Biochemist: The target is a MarR family winged helix-turn-helix transcriptional regulator from Actinoalloteichus.

Target sequence: MPLDVAVGARAVSAEPWVMWETLIAAVQRWTVQPADALRNCHGISVYDYRLLRLLARAPQPMRKAIANTALDLPPRSLDHSVVRLADRGYLTVTGRGSGKRLALTDLGIEFLEAVVETLRSATADSLAGTSLAPGDRAVLISLLNRLRR

Starting minibinder: SEEEEKKRKKAQKKFKAALKKYRDILEKGDPSPSAKNLLYMVFDNAEDMVDNYSVDDIEKQGEKLINFIKDVIDDPELIEKFKKAYEDFLKKLQ

Structure prediction before any mutation:
């Protein structure tokens, strides 16, 4: 009787669900420090940051439906971010219903610049205790972009 | 002034022409359905807003648009077609 079954039974080390679980755990750990920095230094959430960043990098005024599609946030989370950021003067809301549009204000641009500086520091601190080299970061970014499509 | 208004209308017309080229590139390309949908929404929004753009807005919003396209599209050949259309748009604004 051949022993090819026992020899060929090498454990699968790169199974898709193992990769998925590893990614989930890494993301959950990775986001703690930046999220805490955003809350403590600026009083905003990661969702607030993502909306500000989108508005800064995309054509404006922007239909809210575009923000919802681009950010893939729960609708209630987007609505809360819009209200909070508008109350602070960082964005304006025009129109109603499906015609509602968002635009970043000059004050919002200045605020986002300060937020980015905080995030630059917080993300660097998060990586300082890891074994990831700068070259590893570039490879990881490339792979994650291919995963996003 | 009338001269400034003519300048603005001319720039807006060039922006609309760039959008038309972008729609053609997107229609003939083969990006993911979600990327196509998102970019059509963005192009529609930009077309709706262009008549409100100042001359300074035209260049600024055009740059934001090409950068957004590059963030959404992961195909280098398709990105290059969009970049060439953008470069042509910038030359026509001169």
């Amino acid at each position: 009787m051949p022993l090819d079954v026992a020899v060929g039974a090498r454990a699968v080390s790169a199974e898709p669900w193992v990769m998925w679980e590893t990614l989930i755990a890494a993301v959950q750990r990775w986001t703690v420090q930046p999220a805490d920095a955003l809350r403590n230094c600026h009083g905003i959430s990661v969702y607030d940051y993502r909306l500000l960043r989108l508005l800064a990098r995309a054509p404006q005024p922007m239909r809210k439906a575009i923000a919802n599609t681009a950010l893939d946030l729960p609708p209630r989370s987007l609505d809360h971010s819009v209200v909070r950021l508008a109350d602070r003067g960082y964005l304006t809301v025009t129109g109603r219903g499906s015609g509602k549009r968002l635009a970043l204000t000059d004050l919002g641009i200045e605020f986002l610049e300060a937020v980015v500086e905080t995030l630059r520091s917080a993300t660097a601190d998060s990586l300082a205790g890891t074994s990831l080299a700068p070259g590893d970061r570039a490879v990881l970014i490339s792979l994650l972009n291919r995963l996003r499509r | 002034s009338e001269e400034e208004e003519k300048k603005r209308k001319k720039a807006q017309k060039k922006f609309k022409a760039a959008l038309k080229k972008y729609r053609d590139i997107l229609e003939k390309g083969d990006p993911s359905p979600s990327a196509k949908n998102l970019l059509y929404m963005v192009f529609d929004n930009a077309e709706d807003m262009v008549d409100n753009y100042s001359v300074d807005d035209i260049e600024k919003q055009g740059e934001k648009l090409i950068n957004f396209i590059k963030d959404v599209i992961d195909d280098p050949e398709l990105i290059e077609k969009f970049k060439k259309a953008y470069e042509d748009f910038l030359k026509k604004l001169q």

Structural biologist: Every structure and binding effect here is inferred by computation rather than observed.

Biochemist: The first design edits the binder with N45→E/M49→F/Y53→N/K64→W. N45 hydrogen-bonds to the target's R101 and P61 and R63 backbone, M49 touches P61 and R101, Y53 bonds to Q60's backbone, and K64 lies along R57 to P59. Could these edits boost binding?

Structural biologist: No, they are predicted to reduce it. E45 forms a salt bridge with target R101, but the backbone bonds from positions 45 and 53 disappear, as does binder D48's bridge to R101. Those losses may matter, though no edit is isolated.

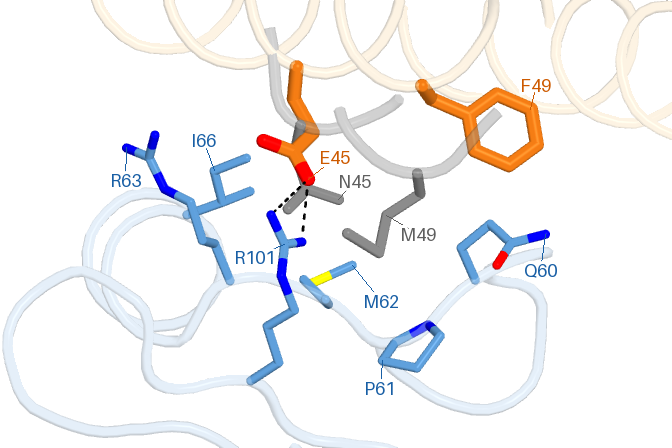
N45→E/M49→F near target P61, R63 and R101, with old side chains gray, new ones orange and target residues blue. These views use one predicted model apiece and draw its polar contacts as dashes; the discussion ignores those that don't recur across predictions.

Biochemist: L38, on binder helix 2, rests against target T69 and A70. What happens to binding with L38→Q?

Structural biologist: It is expected to drop sharply. Glutamine only grazes those residues, and the binder's M41 and V42 lose contacts too. A polar amide probably substitutes poorly for leucine in this hydrophobic cluster.

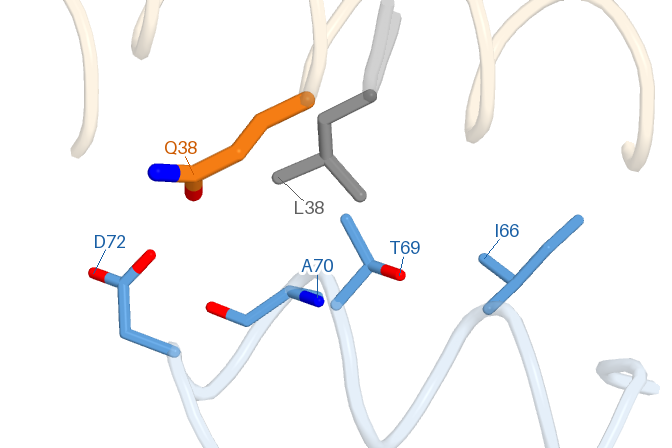
L38→Q beside target I66, T69 and A70.

Biochemist: Binder Q61 bonds to target Q60's backbone, and F68 covers target L54 and A58. Is binding worse or better with L38→I/N45→D/Q61→A/F68→D?

Structural biologist: Much worse, by prediction, with no reliable bound arrangement. Putting a charge where an aromatic ring covered nonpolar residues is one plausible cause among several.

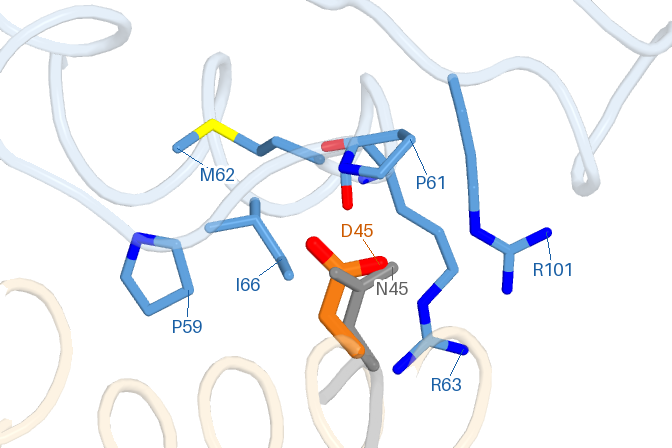
N45→D overlaid on the starting pose, near target P61, R63 and R101.

Biochemist: Binder D48 pairs with target R101. If the binder carried L38→W/D48→V/Q61→L/K64→L, would binding get stronger?

Structural biologist: No, it is predicted to weaken greatly, and its placement becomes uncertain. Tryptophan may crowd the target helix, while V48 and L61 cannot make their predecessors' polar bonds.

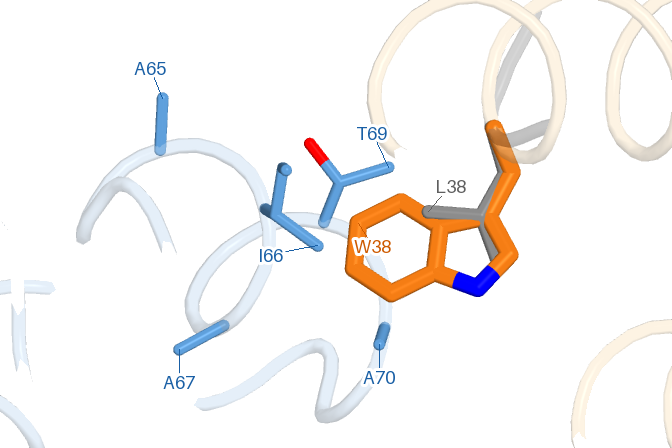
L38→W overlaid on the starting pose, near target I66, T69 and A70.

Biochemist: Binder N37 just brushes target T69. Could N37→H boost affinity?

Structural biologist: No, predicted binding stays level. Histidine makes the same glancing contact, suggesting a peripheral position. The starting design remains the current lead.

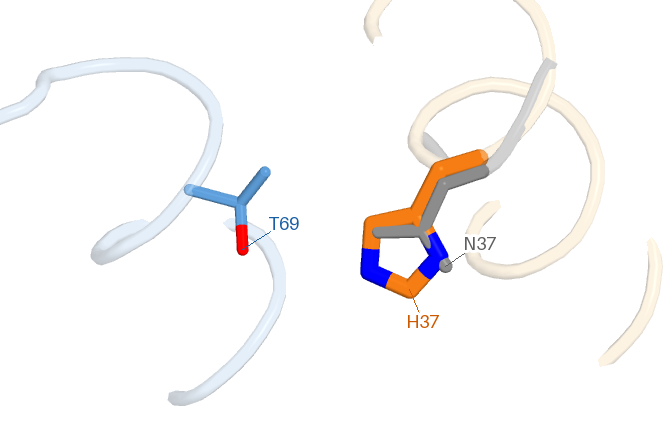
N37→H beside target T69.

Biochemist: What happens with M49→D, replacing the methionine against target P61 and R101?

Structural biologist: Modelled binding goes down. D49 bridges to R101, but binder D48 loses its own bridge and Y53 its backbone bond. The new acid seems merely to take over its neighbor's partner.

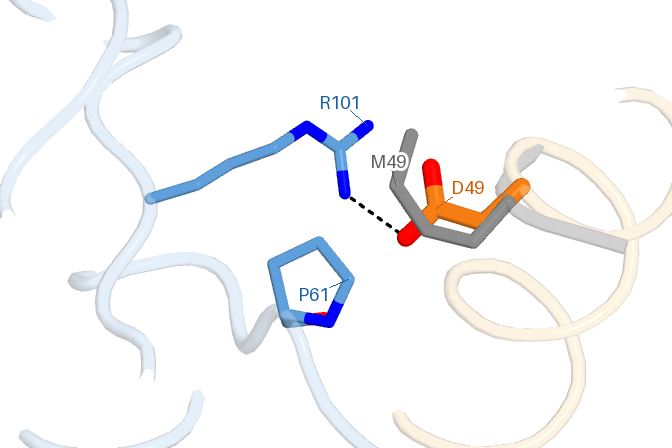
M49→D with target P61 and R101.

Biochemist: P31, in a binder loop, has no lasting target contact. Is binding worse or better with P31→V?

Structural biologist: Neither; it is predicted to be about the same. Valine stays clear of the target too.

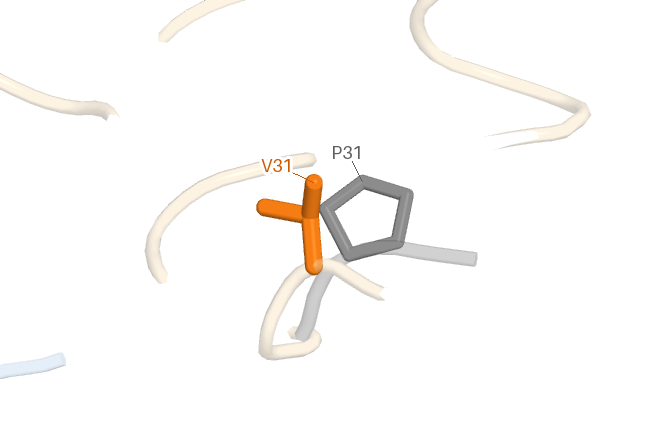
P31→V, with no target residue close enough to draw.

Biochemist: If the binder carried Q61→N, shortening the helix 3 side chain that bonds to target Q60's backbone, would binding get stronger?

Structural biologist: Yes, it is predicted to. Asparagine keeps that bond and also settles against target P59, so the shorter amide probably fits this loop more snugly. This becomes the current lead.

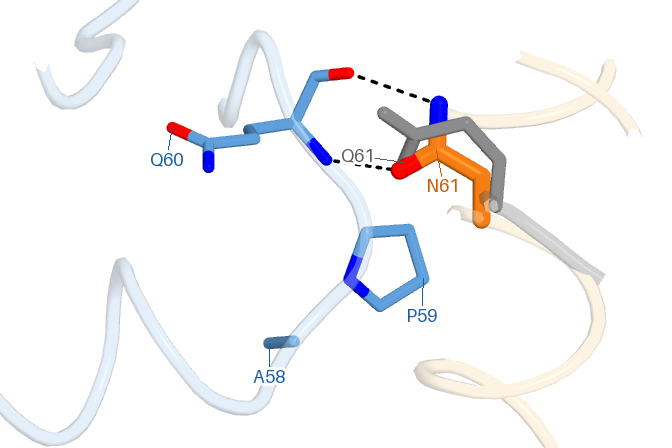
Q61→N beside target A58, P59 and Q60.

Biochemist: Binder N45 bonds to the target's R101 and P61 and R63 backbone, and touches I66. Could N45→D alone boost affinity?

Structural biologist: No, it is predicted to reduce binding. D45 bridges to R63 and R101, but has no side-chain hydrogen to donate to P61's backbone. Binder D48 loses its bridge, and M41 and V42 lose some packing. In this setting, those costs apparently outweigh the new charge pairs.

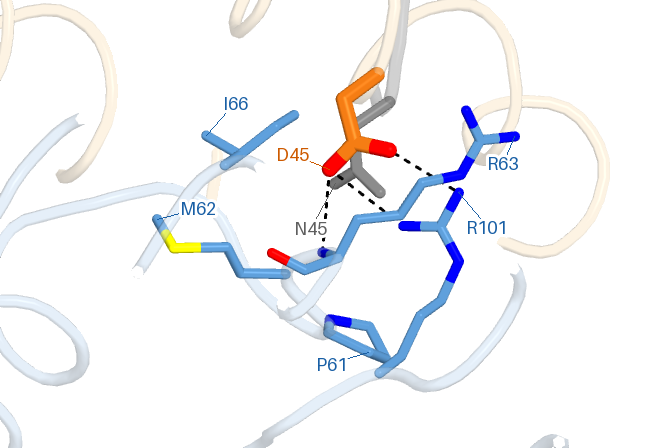
N45→D among target P61, R63, I66 and R101.

Biochemist: In the current lead, M41 touches target A65, I66 and T69, and D74 touches R146 and R149. What happens with L38→T/M41→N/N61→D/D74→E?

Structural biologist: Computed binding falls steeply, and no dependable complex emerges. Smaller, polar residues at 38 and 41 could undo the hydrophobic cluster, though the other edits may contribute.

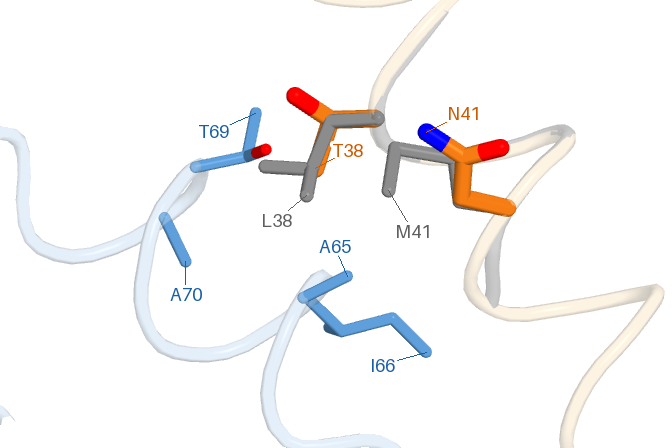
L38→T/M41→N overlaid on the lead's pose, near target A65, I66, T69 and A70.

Biochemist: V72, on binder helix 3, makes no consistent target contact. Is binding worse or better with V72→Y?

Structural biologist: Neither, according to the prediction. Tyrosine skims target A70, R148 and R149. Binder D71 gains a backbone-mediated bond with R148, while K64 loses touch with R57, so the changes may cancel.

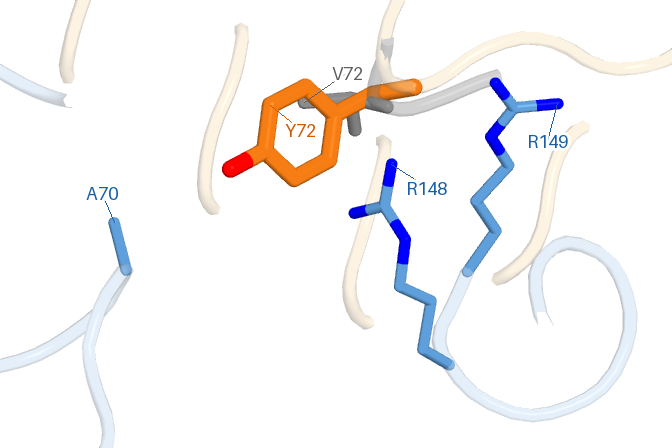
V72→Y near target A70, R148 and R149.

Biochemist: L38, M41 and F68 supply nonpolar packing, and D48 pairs with target R101. Would binding get stronger with L38→I/M41→L/D48→E/F68→M?

Structural biologist: No, it is expected to weaken considerably. E48 bridges to target R63 and R101, and I38 keeps leucine's partners, but L41 loses A65 and T69, and M68 loses L54. Shape seems to matter even among hydrophobic residues, though these edits are not separated.

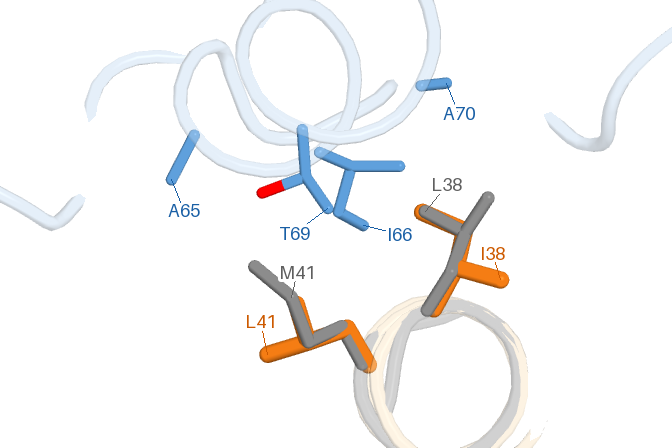
L38→I/M41→L against target A65, I66, T69 and A70.

Biochemist: Binder K64 now bonds to target A56's backbone and lies along R57 to P59. Could K64→L boost affinity?

Structural biologist: No, binding is expected to hold level. Leucine loses the bond but keeps the packing, suggesting that lysine's hydrocarbon stretch does the useful work.

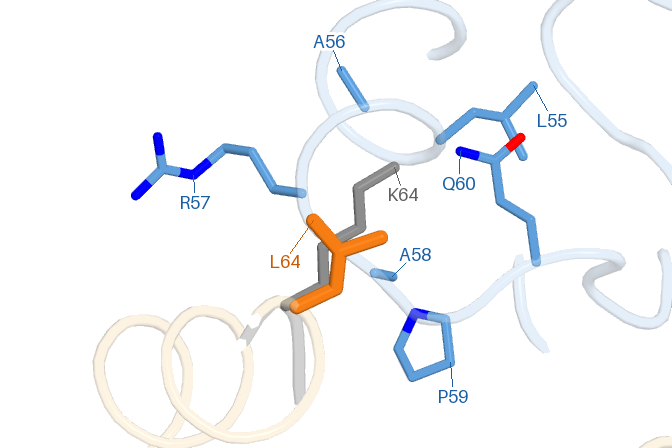
K64→L beside target A56, R57, A58 and P59.

Biochemist: What happens with D74→E alone, in the binder loop touching target R146 and R149?

Structural biologist: Predicted binding drops a long way. Glutamate keeps R149 but loses R146. Its extra length may fit poorly, but the contacts hardly explain so large an effect.

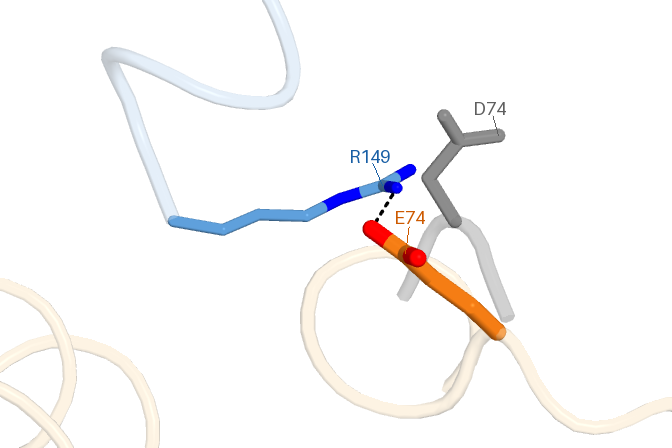
D74→E near target R149, with the old binder overlaid on the new pose.

Biochemist: S34, on binder helix 2, has no persistent target contact. Is binding worse or better with S34→A?

Structural biologist: Neither; the prediction hardly moves. Alanine does not engage the target either, so the hydroxyl appears dispensable.

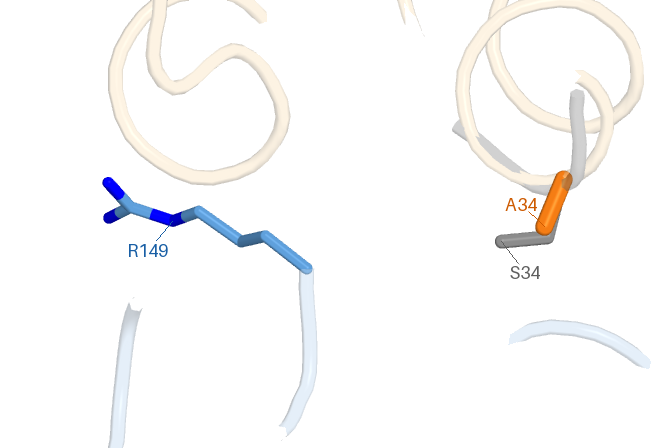
S34→A with target R149.

Biochemist: Binder V42 and L65 both meet target P59, V42 also meets I66, D48 pairs with R101, and Y53 now only skims P59 to P61. Would binding get stronger with V42→R/D48→N/Y53→L/L65→F?

Structural biologist: No, it is predicted to be far weaker, without a trustworthy binding geometry. Arginine and phenylalanine may overcrowd P59, and N48 cannot form a salt bridge, but the cause is unresolved.

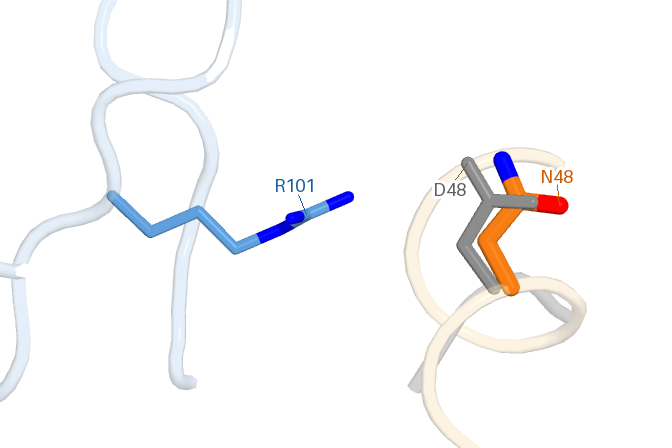
D48→N overlaid on the lead's pose, near target R101.

Biochemist: Binder N45 and M49 both contact target P61 and R101, while D57 and K83 have no regular partner. Could N45→D/M49→Q/D57→T/K83→E boost affinity?

Structural biologist: Yes, it is predicted to, making this the current lead. D45 bonds to R63's backbone and takes over the R101 bridge from binder D48, while Q49 bonds to P61's backbone. T57 grazes Q60, and E83 stays clear. Since N45→D alone lowered predicted binding, Q49 may compensate by restoring the P61 bond, though no design isolates it.

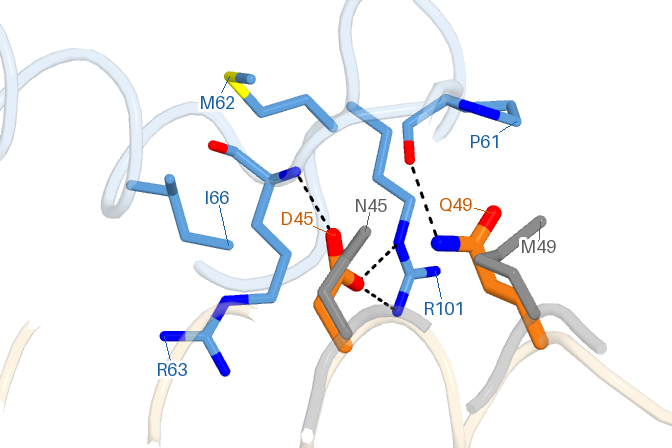
N45→D/M49→Q among target P61, R63 and R101.

Biochemist: Binder N37 and Y53 lightly touch target T69 and Q60 respectively, D45 pairs with R101, and D71 with R57. What happens with N37→K/D45→N/Y53→L/D71→E?

Structural biologist: Modelled binding falls sharply. N45 regains its P61 bond but trades the R101 salt bridge for a hydrogen bond. E71 keeps its bridge, while K37 and L53 lose contact. Aspartate may be the better companion for Q49, but any of these edits could contribute.

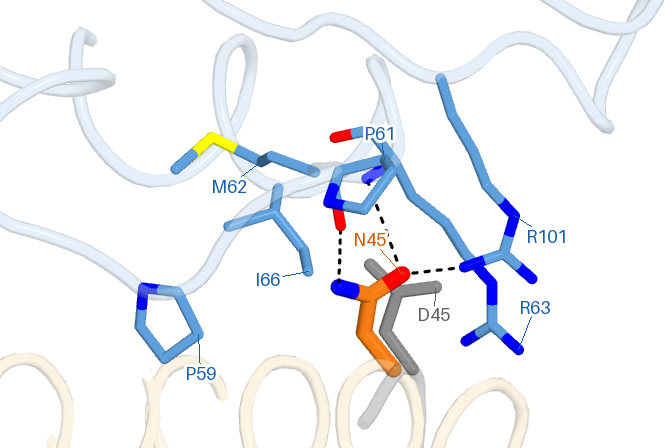
D45→N among target P61, R63 and R101.

Biochemist: Which design is best overall?

Structural biologist: The one carrying N45→D/M49→Q/D57→T/Q61→N/K83→E. It is predicted to bind far better than the start, with a confidently modelled interface.

Its sequence: SEEEEKKRKKAQKKFKAALKKYRDILEKGDPSPSAKNLLYMVFDDAEDQVDNYSVDTIEKNGEKLINFIKDVIDDPELIEKFEKAYEDFLKKLQ

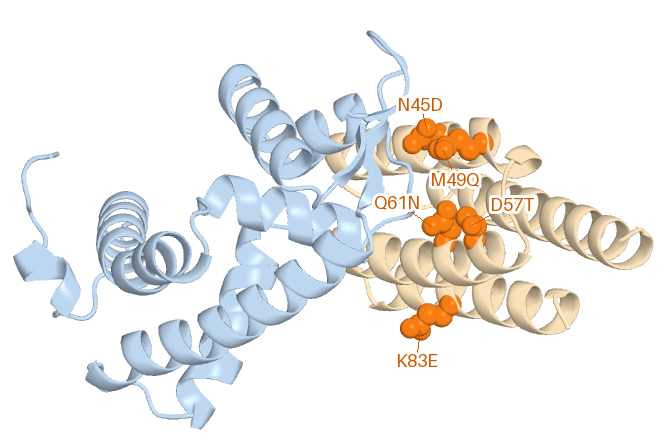
The final complex, with the target pale blue, the binder pale orange and side chains that differ from the start as orange spheres.

Biochemist: What does this target want from a binder?

Structural biologist: The predictions favor well-fitted hydrophobic side chains: L38 and M41 against the target's A65 to A70 helix, V42 and L65 around P59, and F68 over L54 and A58. Position 64 accepts lysine or leucine.

They also favor polar groups that meet the target loop's backbone: N61 at Q60, and D45 together with Q49 at R63 and P61. Acids face the arginines, with D45 at R101, D71 at R57 and D74 at R149.

They disfavor glutamine at 38, glutamate at 74, aspartate at 49, and aspartate at 45 as a lone edit. Designs that replace several hydrophobic contacts at once also fare badly, and a new salt bridge does not look worth the loss of packing or backbone bonds.